# A minibinder against a helix-hairpin-helix protein

The target was a Chloroflexota protein containing a class 1 helix-hairpin-helix DNA-binding motif, and the starting design was a 76-residue minibinder that rested two helices against it.

Target sequence, possibly one domain of the protein: MTVTLADIRRFLVDFFSDEELTGFCFDRFHEVYQNFATDMTVGRKALQLVDYCQRRDLIPALLAALRTERPEPYRRVFGGETKPTVQRVNLNEATVEEMMNLPGIGQALAAAIVAARPFSAVDELARIPGIGPKRLTAMRDWCDV

Starting design: SLDVILNAAQNFVEDPMSELFAHDPEKQYNDFMTILDFLLSQGDKYSKKDQKRIKKKRKELKKAFKEMKKKEKESQ

Structure prediction before any mutation:
Amino acid sequence: MTVTLADIRRFLVDFFSDEELTGFCFDRFHEVYQNFATDMTVGRKALQLVDYCQRRDLIPALLAALRTERPEPYRRVFGGETKPTVQRVNLNEATVEEMMNLPGIGQALAAAIVAARPFSAVDELARIPGIGPKRLTAMRDWCDV
Amino acid sequence: SLDVILNAAQNFVEDPMSELFAHDPEKQYNDFMTILDFLLSQGDKYSKKDQKRIKKKRKELKKAFKEMKKKEKESQ
């Protein structure tokens, strides 16, 4: 079973209230909790949690925690696996929405990526205005061609 | 294609505070402006008609962003 970053973010939004997601982060991902602003939406909190976890190789830990906290929805969505494979975003095939789950990629940069297709290597993202070396380094492990 | 970029920018023009721009509309605005300015710098790659479309969208983005900032100030 393959899981995208978008699938994980959607699961968080679908099965956690704002209070539950805040408490989940307080208990299990405290550094993420400490960076929440007072008026953050559930969607923004979920995005920050997923971003934090992918940048620190904590996606497996996040999935294990989700299985523990929401076992029935987890089984329904992810098939009960404790270590599903997280699918990388394909730069030539992904939708704008799927690309927006990459770190630092909003609708503007996602649209620019689609407009610049095709890509033969991930490092060609550097030709997109606004994708500098720091953002490219953060993205490299989460996308392919 | 240019249409992908202009359609995405139109979403910002219509609602800069939407979930699509996820928490940081100022960054999204700056990214759109950077991309559009880059396209205009490409000179003859785009027809005169397409250059006008880009310039018009750039102006609309500036107006929408300015109006968004005005509403934020009035809500404080």
């Amino acid at each position: 079973m393959t899981v995208t970053l978008a699938d994980i973010r959607r699961f968080l939004v679908d099965f956690f209230s704002d209070e539950e997601l805040t408490g989940f982060c307080f208990d299990r991902f405290h550094e993420v909790y400490q960076n929440f602003a007072t008026d953050m939406t559930v969607g923004r909190k979920a995005l920050q949690l997923v971003d934090y976890c992918q940048r620190r190789d904590l996606i497996p830990a996040l999935l294990a925690a989700l299985r523990t906290e929401r076992p029935e929805p987890y089984r329904r969505v992810f098939g009960g696996e404790t270590k599903p494979t997280v699918q990388r975003v394909n730069l030539n095939e992904a939708t704008v929405e799927e690309m927006m789950n990459l770190p630092g990629i909003g609708q503007a940069l996602a649209a620019a990526i689609v407009a610049a297709r095709p890509f033969s290597a991930v490092d060609e993202l550097a030709r997109i205005p606004g994708i500098g070396p720091k953002r490219l380094t953060a993205m490299r492990d989460w996308c392919d061609v | 294609s240019l249409d992908v970029i202009l359609n995405a920018a139109q979403n910002f023009v219509e609602d800069p505070m939407s979930e699509l721009f996820a928490h940081d509309p100022e960054k999204q605005y700056n990214d759109f402006m950077t991309i559009l300015d880059f396209l205009l710098s490409q000179g003859d790659k785009y027809s005169k008609k397409d250059q006008k479309r880009i310039k018009k969208k750039r102006k609309e983005l500036k107006k929408a962003f300015k109006e968004m900032k005005k509403k934020e100030k009035e809500s404080q």

All structures and outcomes described here were computed, and none was measured.

On the binder's first helix, V4 and I5 lay against a patch formed by target A111, A112, V114 and A115, while A8 met target Q107. In the following loop, F21 also touched target Q107, and H23 reached target R44. On the second helix, Q28 hydrogen-bonded to the backbone of target Q107 and A108, and D31, F32, I35 and F38 together covered target A108, L109, A112 and P129.

Each mutant was made from, and compared with, the current lead, meaning the best design up to that point. Residues belong to the binder unless marked as the target's.

## 1. N11→T and D31→F

N11 had only grazed target Q107, while D31 rested against target L109. With both replaced, the modelled interface deteriorated sharply. No reliable pose emerged, so the new contacts were unknown. A phenyl ring may have been too bulky beside target L109, but the edits were not separated.

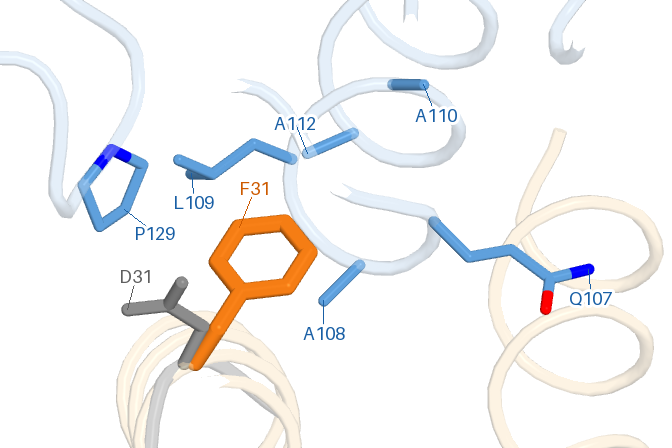
D31→F is overlaid on the earlier pose near target A108 and L109, with the old side chain gray, the new one orange and target residues blue. Dashes in these pictures mark polar contacts in a single prediction; the text follows the consensus of the predictions, so the two can differ.

## 2. I5→Y and D31→E

I5 had sat against target A111, A112 and A115, and D31 against target L109. The modelled interface deteriorated. Y5 touched target A108 in place of A115, while E31 kept its packing and formed a salt bridge with target R135. Meanwhile I35 lost target A108 and L109, suggesting that the larger side chains had disturbed the seating of the second helix.

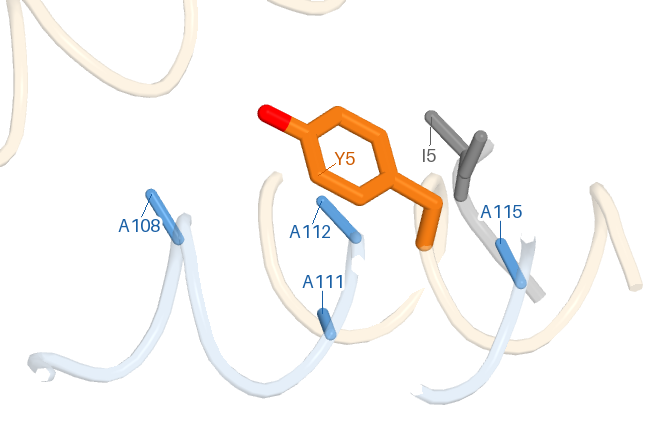
I5→Y is shown beside target A108, A111, A112 and A115.

## 3. V4→F

This single edit replaced a valine that touched target A111 and V114. It made the modelled interface deteriorate, and the starting design remained the current lead. F4 retained only target V114. A compact, branched side chain probably fitted this patch better than a broad ring, although both were hydrophobic.

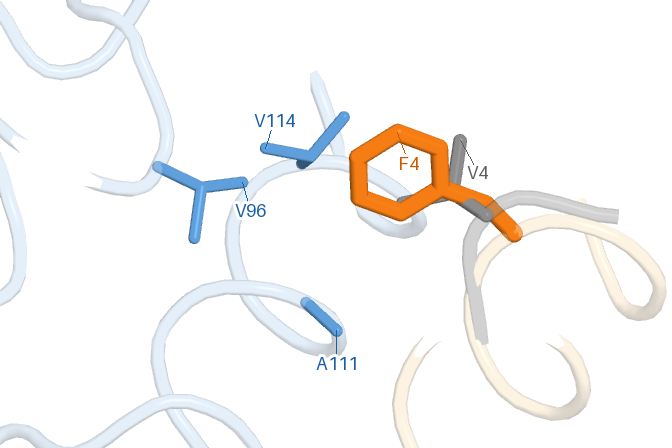
V4→F appears with target V96, A111 and V114.

## 4. A22→P and H23→V

In the binder's loop, A22 had brushed target L47 and H23 had leaned on target R44. The modelled interface improved, and both edits were carried forward.

P22 now lay against target M100 and G106, and V23 against target G104 and G106. Q28 also gained packing with target Q107, and T34 with target P129. Glycines leave the backbone accessible to small nonpolar groups, and proline restricts a loop's motion, so either edit could have helped the loop settle.

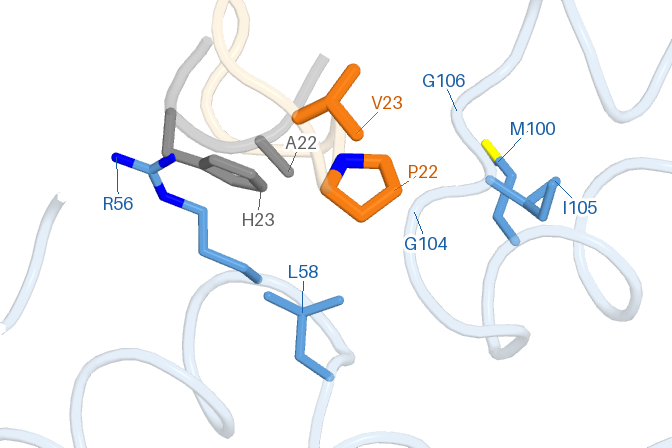
A22→P and H23→V are shown near target M100, G104 and G106, with the old binder overlaid on the new pose.

## 5. K27→Y and I35→H

K27 had stood near the like charge of target R135, and I35 had nestled among target A108, L109 and A112. A large deterioration of the modelled interface followed, and the binder could not be placed with confidence. Putting a polar ring into that nonpolar patch plausibly outweighed any relief of charge repulsion.

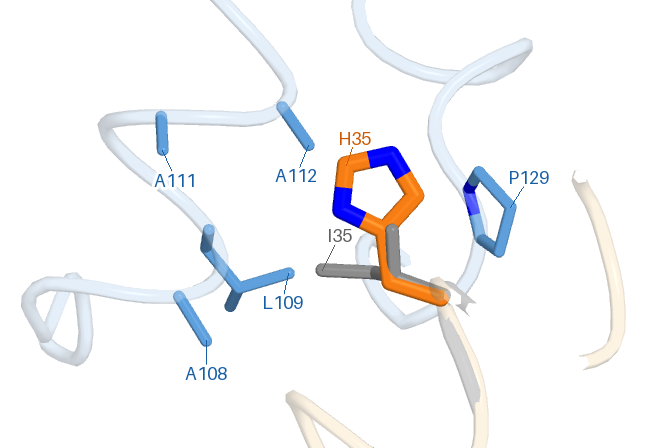
I35→H is superimposed on the earlier pose beside target A108, L109 and A112.

## 6. K27→E and I35→Y

The same lysine, near target R135, and isoleucine, on target A108, L109 and A112, received different replacements. Here the modelled interface deteriorated severely.

E27 formed a salt bridge with target R135, but Y35 touched target A112 and P129, leaving target A108 and L109. I5 lost target A112 and A115, and Q28 lost target G106. A favorable charge pair apparently could not repay packing lost along both helices.

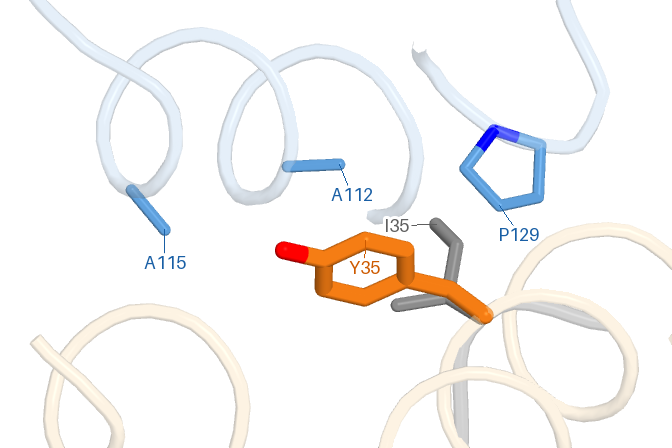
I35→Y is drawn with target A112, A115 and P129.

## 7. I5→R and F21→L

I5 had covered target A111, A112 and A115, and F21 had contacted target Q107. The modelled interface deteriorated greatly, with no dependable pose. The target's alanines offered no partner for arginine's charge, a plausible cause, although the loop edit could have contributed.

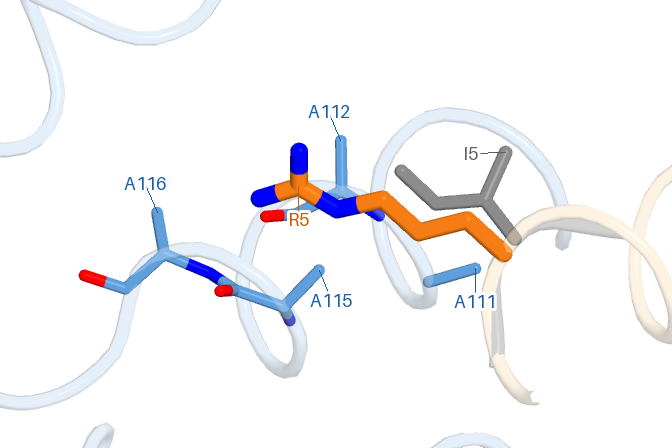
I5→R is placed on the earlier pose near target A111, A112 and A115.

## 8. D31→E

The aspartate resting on target L109 was lengthened by one methylene group, this time with no accompanying edit. The modelled interface deteriorated. E31 still touched target L109, but T34 lost target P129. Since the charge was unchanged, the extra length or flexibility was the likely difficulty.

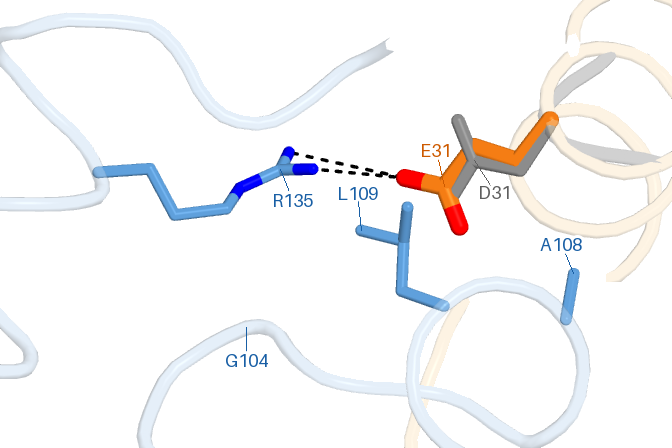
D31→E is shown among target G104, A108, L109 and R135.

## 9. S1→T and D31→E

The terminal S1 had made only a glancing contact with target A115, and D31 had lain on target L109. Together, the edits caused the modelled interface to deteriorate steeply.

T1 remained marginal. E31 kept its packing and paired with target R135, while T34 again lost target P129. These contacts did not explain why the mutant fared worse than D31→E alone.

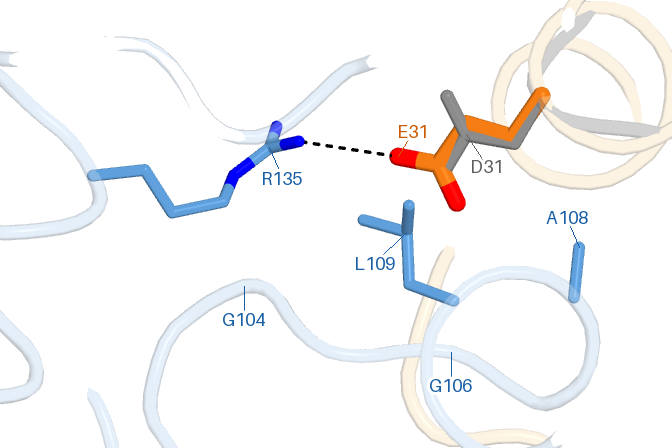
D31→E appears with target G104, G106, A108, L109 and R135.

## 10. T34→L

T34 had rested on target P129. The modelled interface was essentially unchanged, and the current lead kept its threonine. L34 touched the same proline, so the larger hydrophobic side chain seemed to find nothing further to cover.

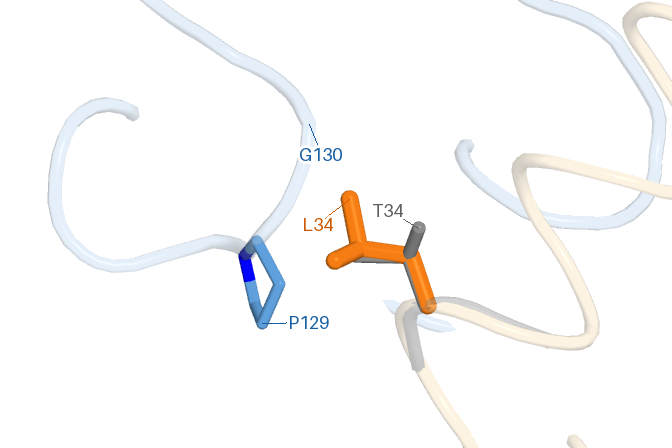
T34→L is shown beside target P129 and G130.

## 11. S18→N and Q28→D

S18 had lacked a persistent target contact. Q28 had touched target G106 and Q107 and hydrogen-bonded to the backbone of target Q107 and A108. This pair improved the modelled interface, and the mutant became the current lead.

N18 likewise found no steady partner, and D28 preserved the glutamine's contacts. Target Q107 and A108 lay at the start of a helix, where exposed backbone NH groups and partial positive charge commonly favor a carboxylate. Such helix capping was a reasonable explanation, though neither edit was tested alone.

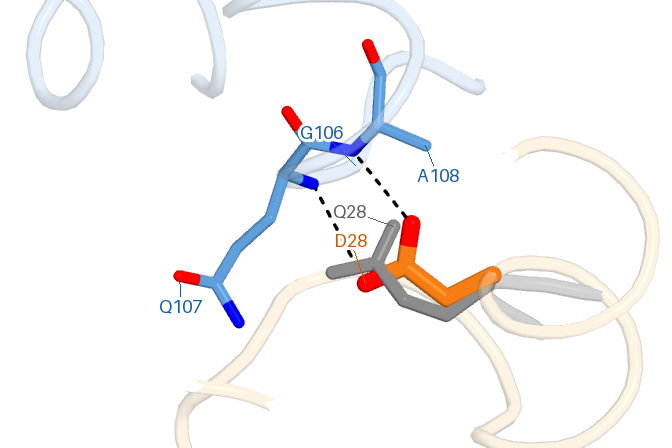
Q28→D is drawn against target G106, Q107 and A108.

## 12. E19→R and F32→E

In the current lead, E19 touched target T41, and F32 lay across target Q107 and A108. The modelled interface deteriorated markedly on their replacement.

R19 had no lasting contact, and E32 retained only target A108. D28 lost its packing on target G106 and its backbone bond to target Q107, while K27 lost a backbone bond to target G104. A8 and N11 gained contact with target Q107, and D31 paired with target R135, without making up the difference. Exchanging a ring for another carboxylate near D28 may have unsettled the cap.

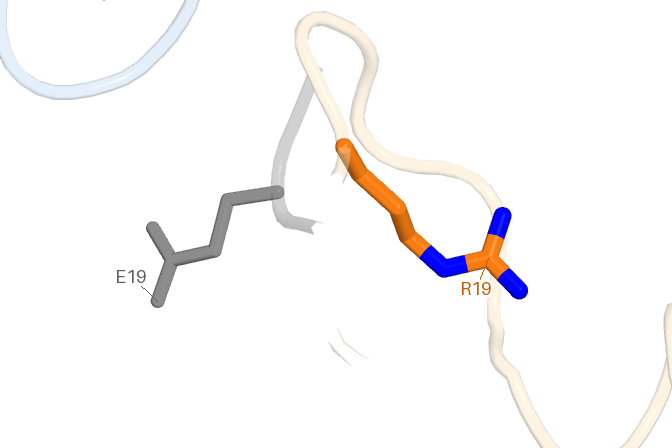
E19→R is shown with no target residue close enough to be drawn.

## 13. F21→N

The loop's F21 had pressed against target Q107. With asparagine there, the modelled interface improved, and the edit joined the current lead. N21 only skimmed target G106 and Q107, but D28 gained a further hydrogen bond to target Q107. Removing the ring may have given that glutamine room to engage the aspartate.

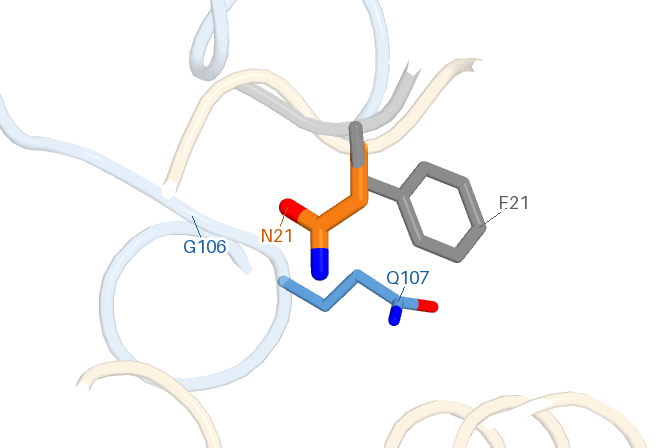
F21→N appears beside target G106 and Q107.

## 14. D28→F

D28 had sat against target G106 and Q107, making hydrogen bonds to target Q107 and A108. The modelled interface deteriorated drastically, and no trustworthy pose was found. Phenylalanine's side chain could not reproduce those bonds, and its bulk probably obstructed the approach to the target's backbone.

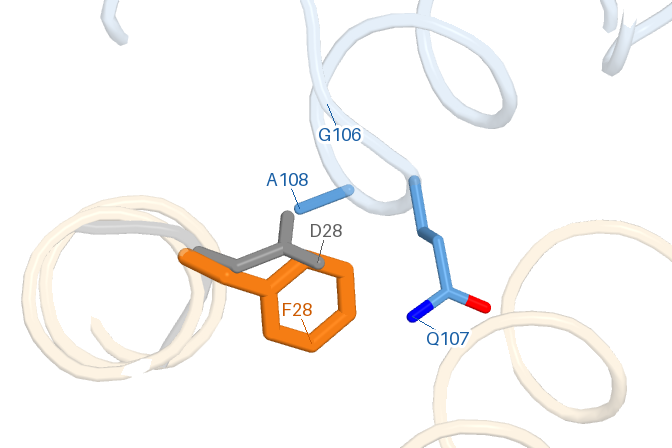
D28→F is overlaid on the earlier pose at target G106, Q107 and A108.

## 15. N21→M

N21 had scarcely reached target G106 and Q107. The modelled interface held about level, so asparagine stayed. M21 contacted target M100 and Q107, and D24 gained a salt bridge with target R44, without evident benefit. Because polar and nonpolar residues performed alike here, the earlier gain seemed to reflect removal of the rigid ring more than a need for polarity.

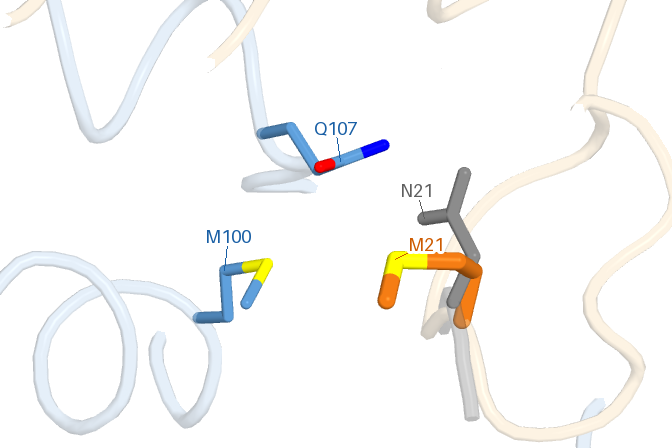
N21→M is shown with target M100 and Q107.

## 16. D31→Y and I35→G

Both original residues had touched target L109, with I35 also covering target A108 and A112. The result was a severe deterioration of the modelled interface, leaving the binder's placement uncertain. Glycine removed a packing side chain and tends to destabilize helices, while tyrosine may have crowded position 31. Either could have been responsible.

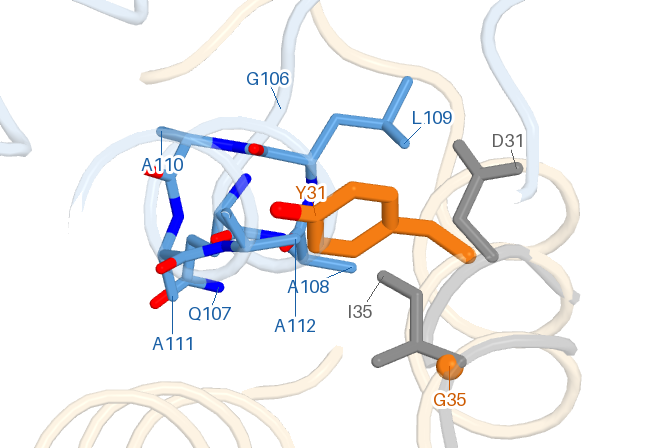
D31→Y and I35→G are laid over the earlier pose beside target residues G106 through A112.

## 17. I5→K and D31→R

I5 had occupied the patch of target A111, A112 and A115, while D31 adjoined target L109. The modelled interface deteriorated heavily, and the binder adopted a different pose.

K5 hydrogen-bonded to the backbone of target V13 and touched target D14. R31 formed salt bridges with target D14 and E97, while lying against the like-charged target R10. The new positive charges probably suited the original, largely nonpolar site poorly.

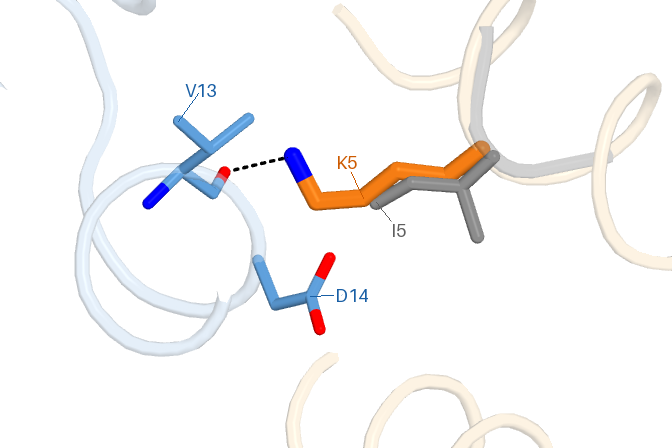
I5→K is shown near target V13 and D14, with the old binder overlaid on the new pose.

## 18. D28→Y and I35→T

D28 had hydrogen-bonded to target Q107 and A108, and I35 had covered target A108, L109 and A112. The modelled interface deteriorated sharply, yielding no credible pose. Loss of the capping carboxylate may have sufficed, as with D28→F, though the smaller, more polar threonine could also have weakened the packing.

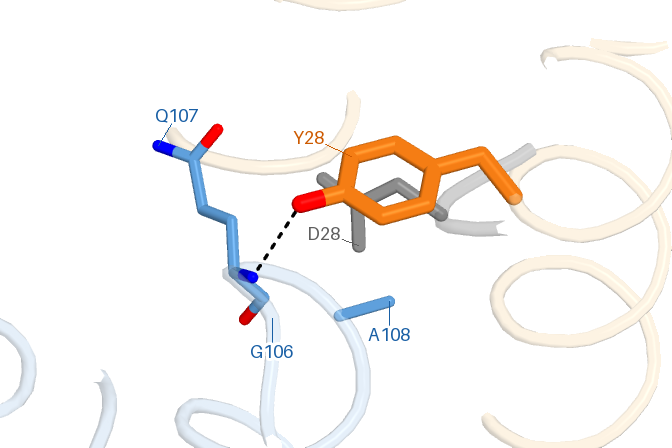
D28→Y is drawn with target G106, Q107 and A108.

## The resulting design and the target's preferences

Mutant 13 was the best design overall, carrying S18→N, F21→N, A22→P, H23→V and Q28→D. Its interface was confidently predicted and greatly improved over that of the starting model.

Final sequence: SLDVILNAAQNFVEDPMNELNPVDPEKDYNDFMTILDFLLSQGDKYSKKDQKRIKKKRKELKKAFKEMKKKEKESQ

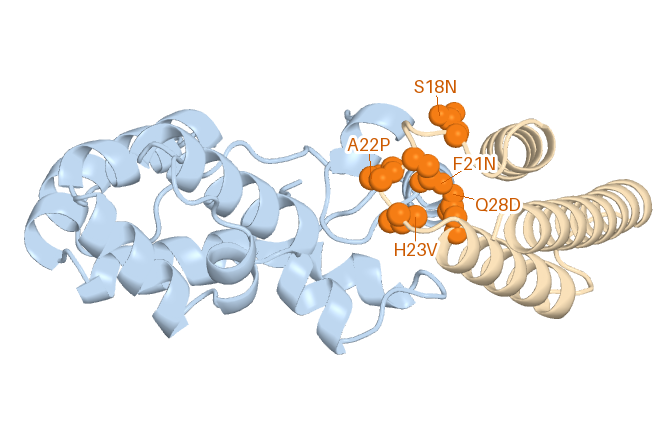
The final complex is shown with the target pale blue, the binder pale orange and the side chains that differ from the start as orange spheres.

The predictions favored a polar anchor surrounded by closely fitted, mostly nonpolar packing. At position 28, they favored a hydrogen-bond acceptor facing the backbone of target Q107 and A108, with aspartate in the best design. Compact, branched V4, I5 and I35 suited the target's alanine-rich helix, while F32 covered target Q107 and A108. The short D31 was preferred even to glutamate beside target L109. T34 and F38 met target P129, with leucine tolerated at position 34.

In the loop, the predictions favored the P22 and V23 pair against target M100, G104 and G106, and asparagine or methionine over phenylalanine at position 21. They disfavored mutants with aromatic rings at positions 4, 5, 28, 31 or 35, or with charges at positions 5 or 32, although much of that evidence came from paired edits. Every mutant that gained a salt bridge to target R135 also lost contacts elsewhere and fared worse, so the models favored preserving the packing and backbone hydrogen bonds over reaching for that charge.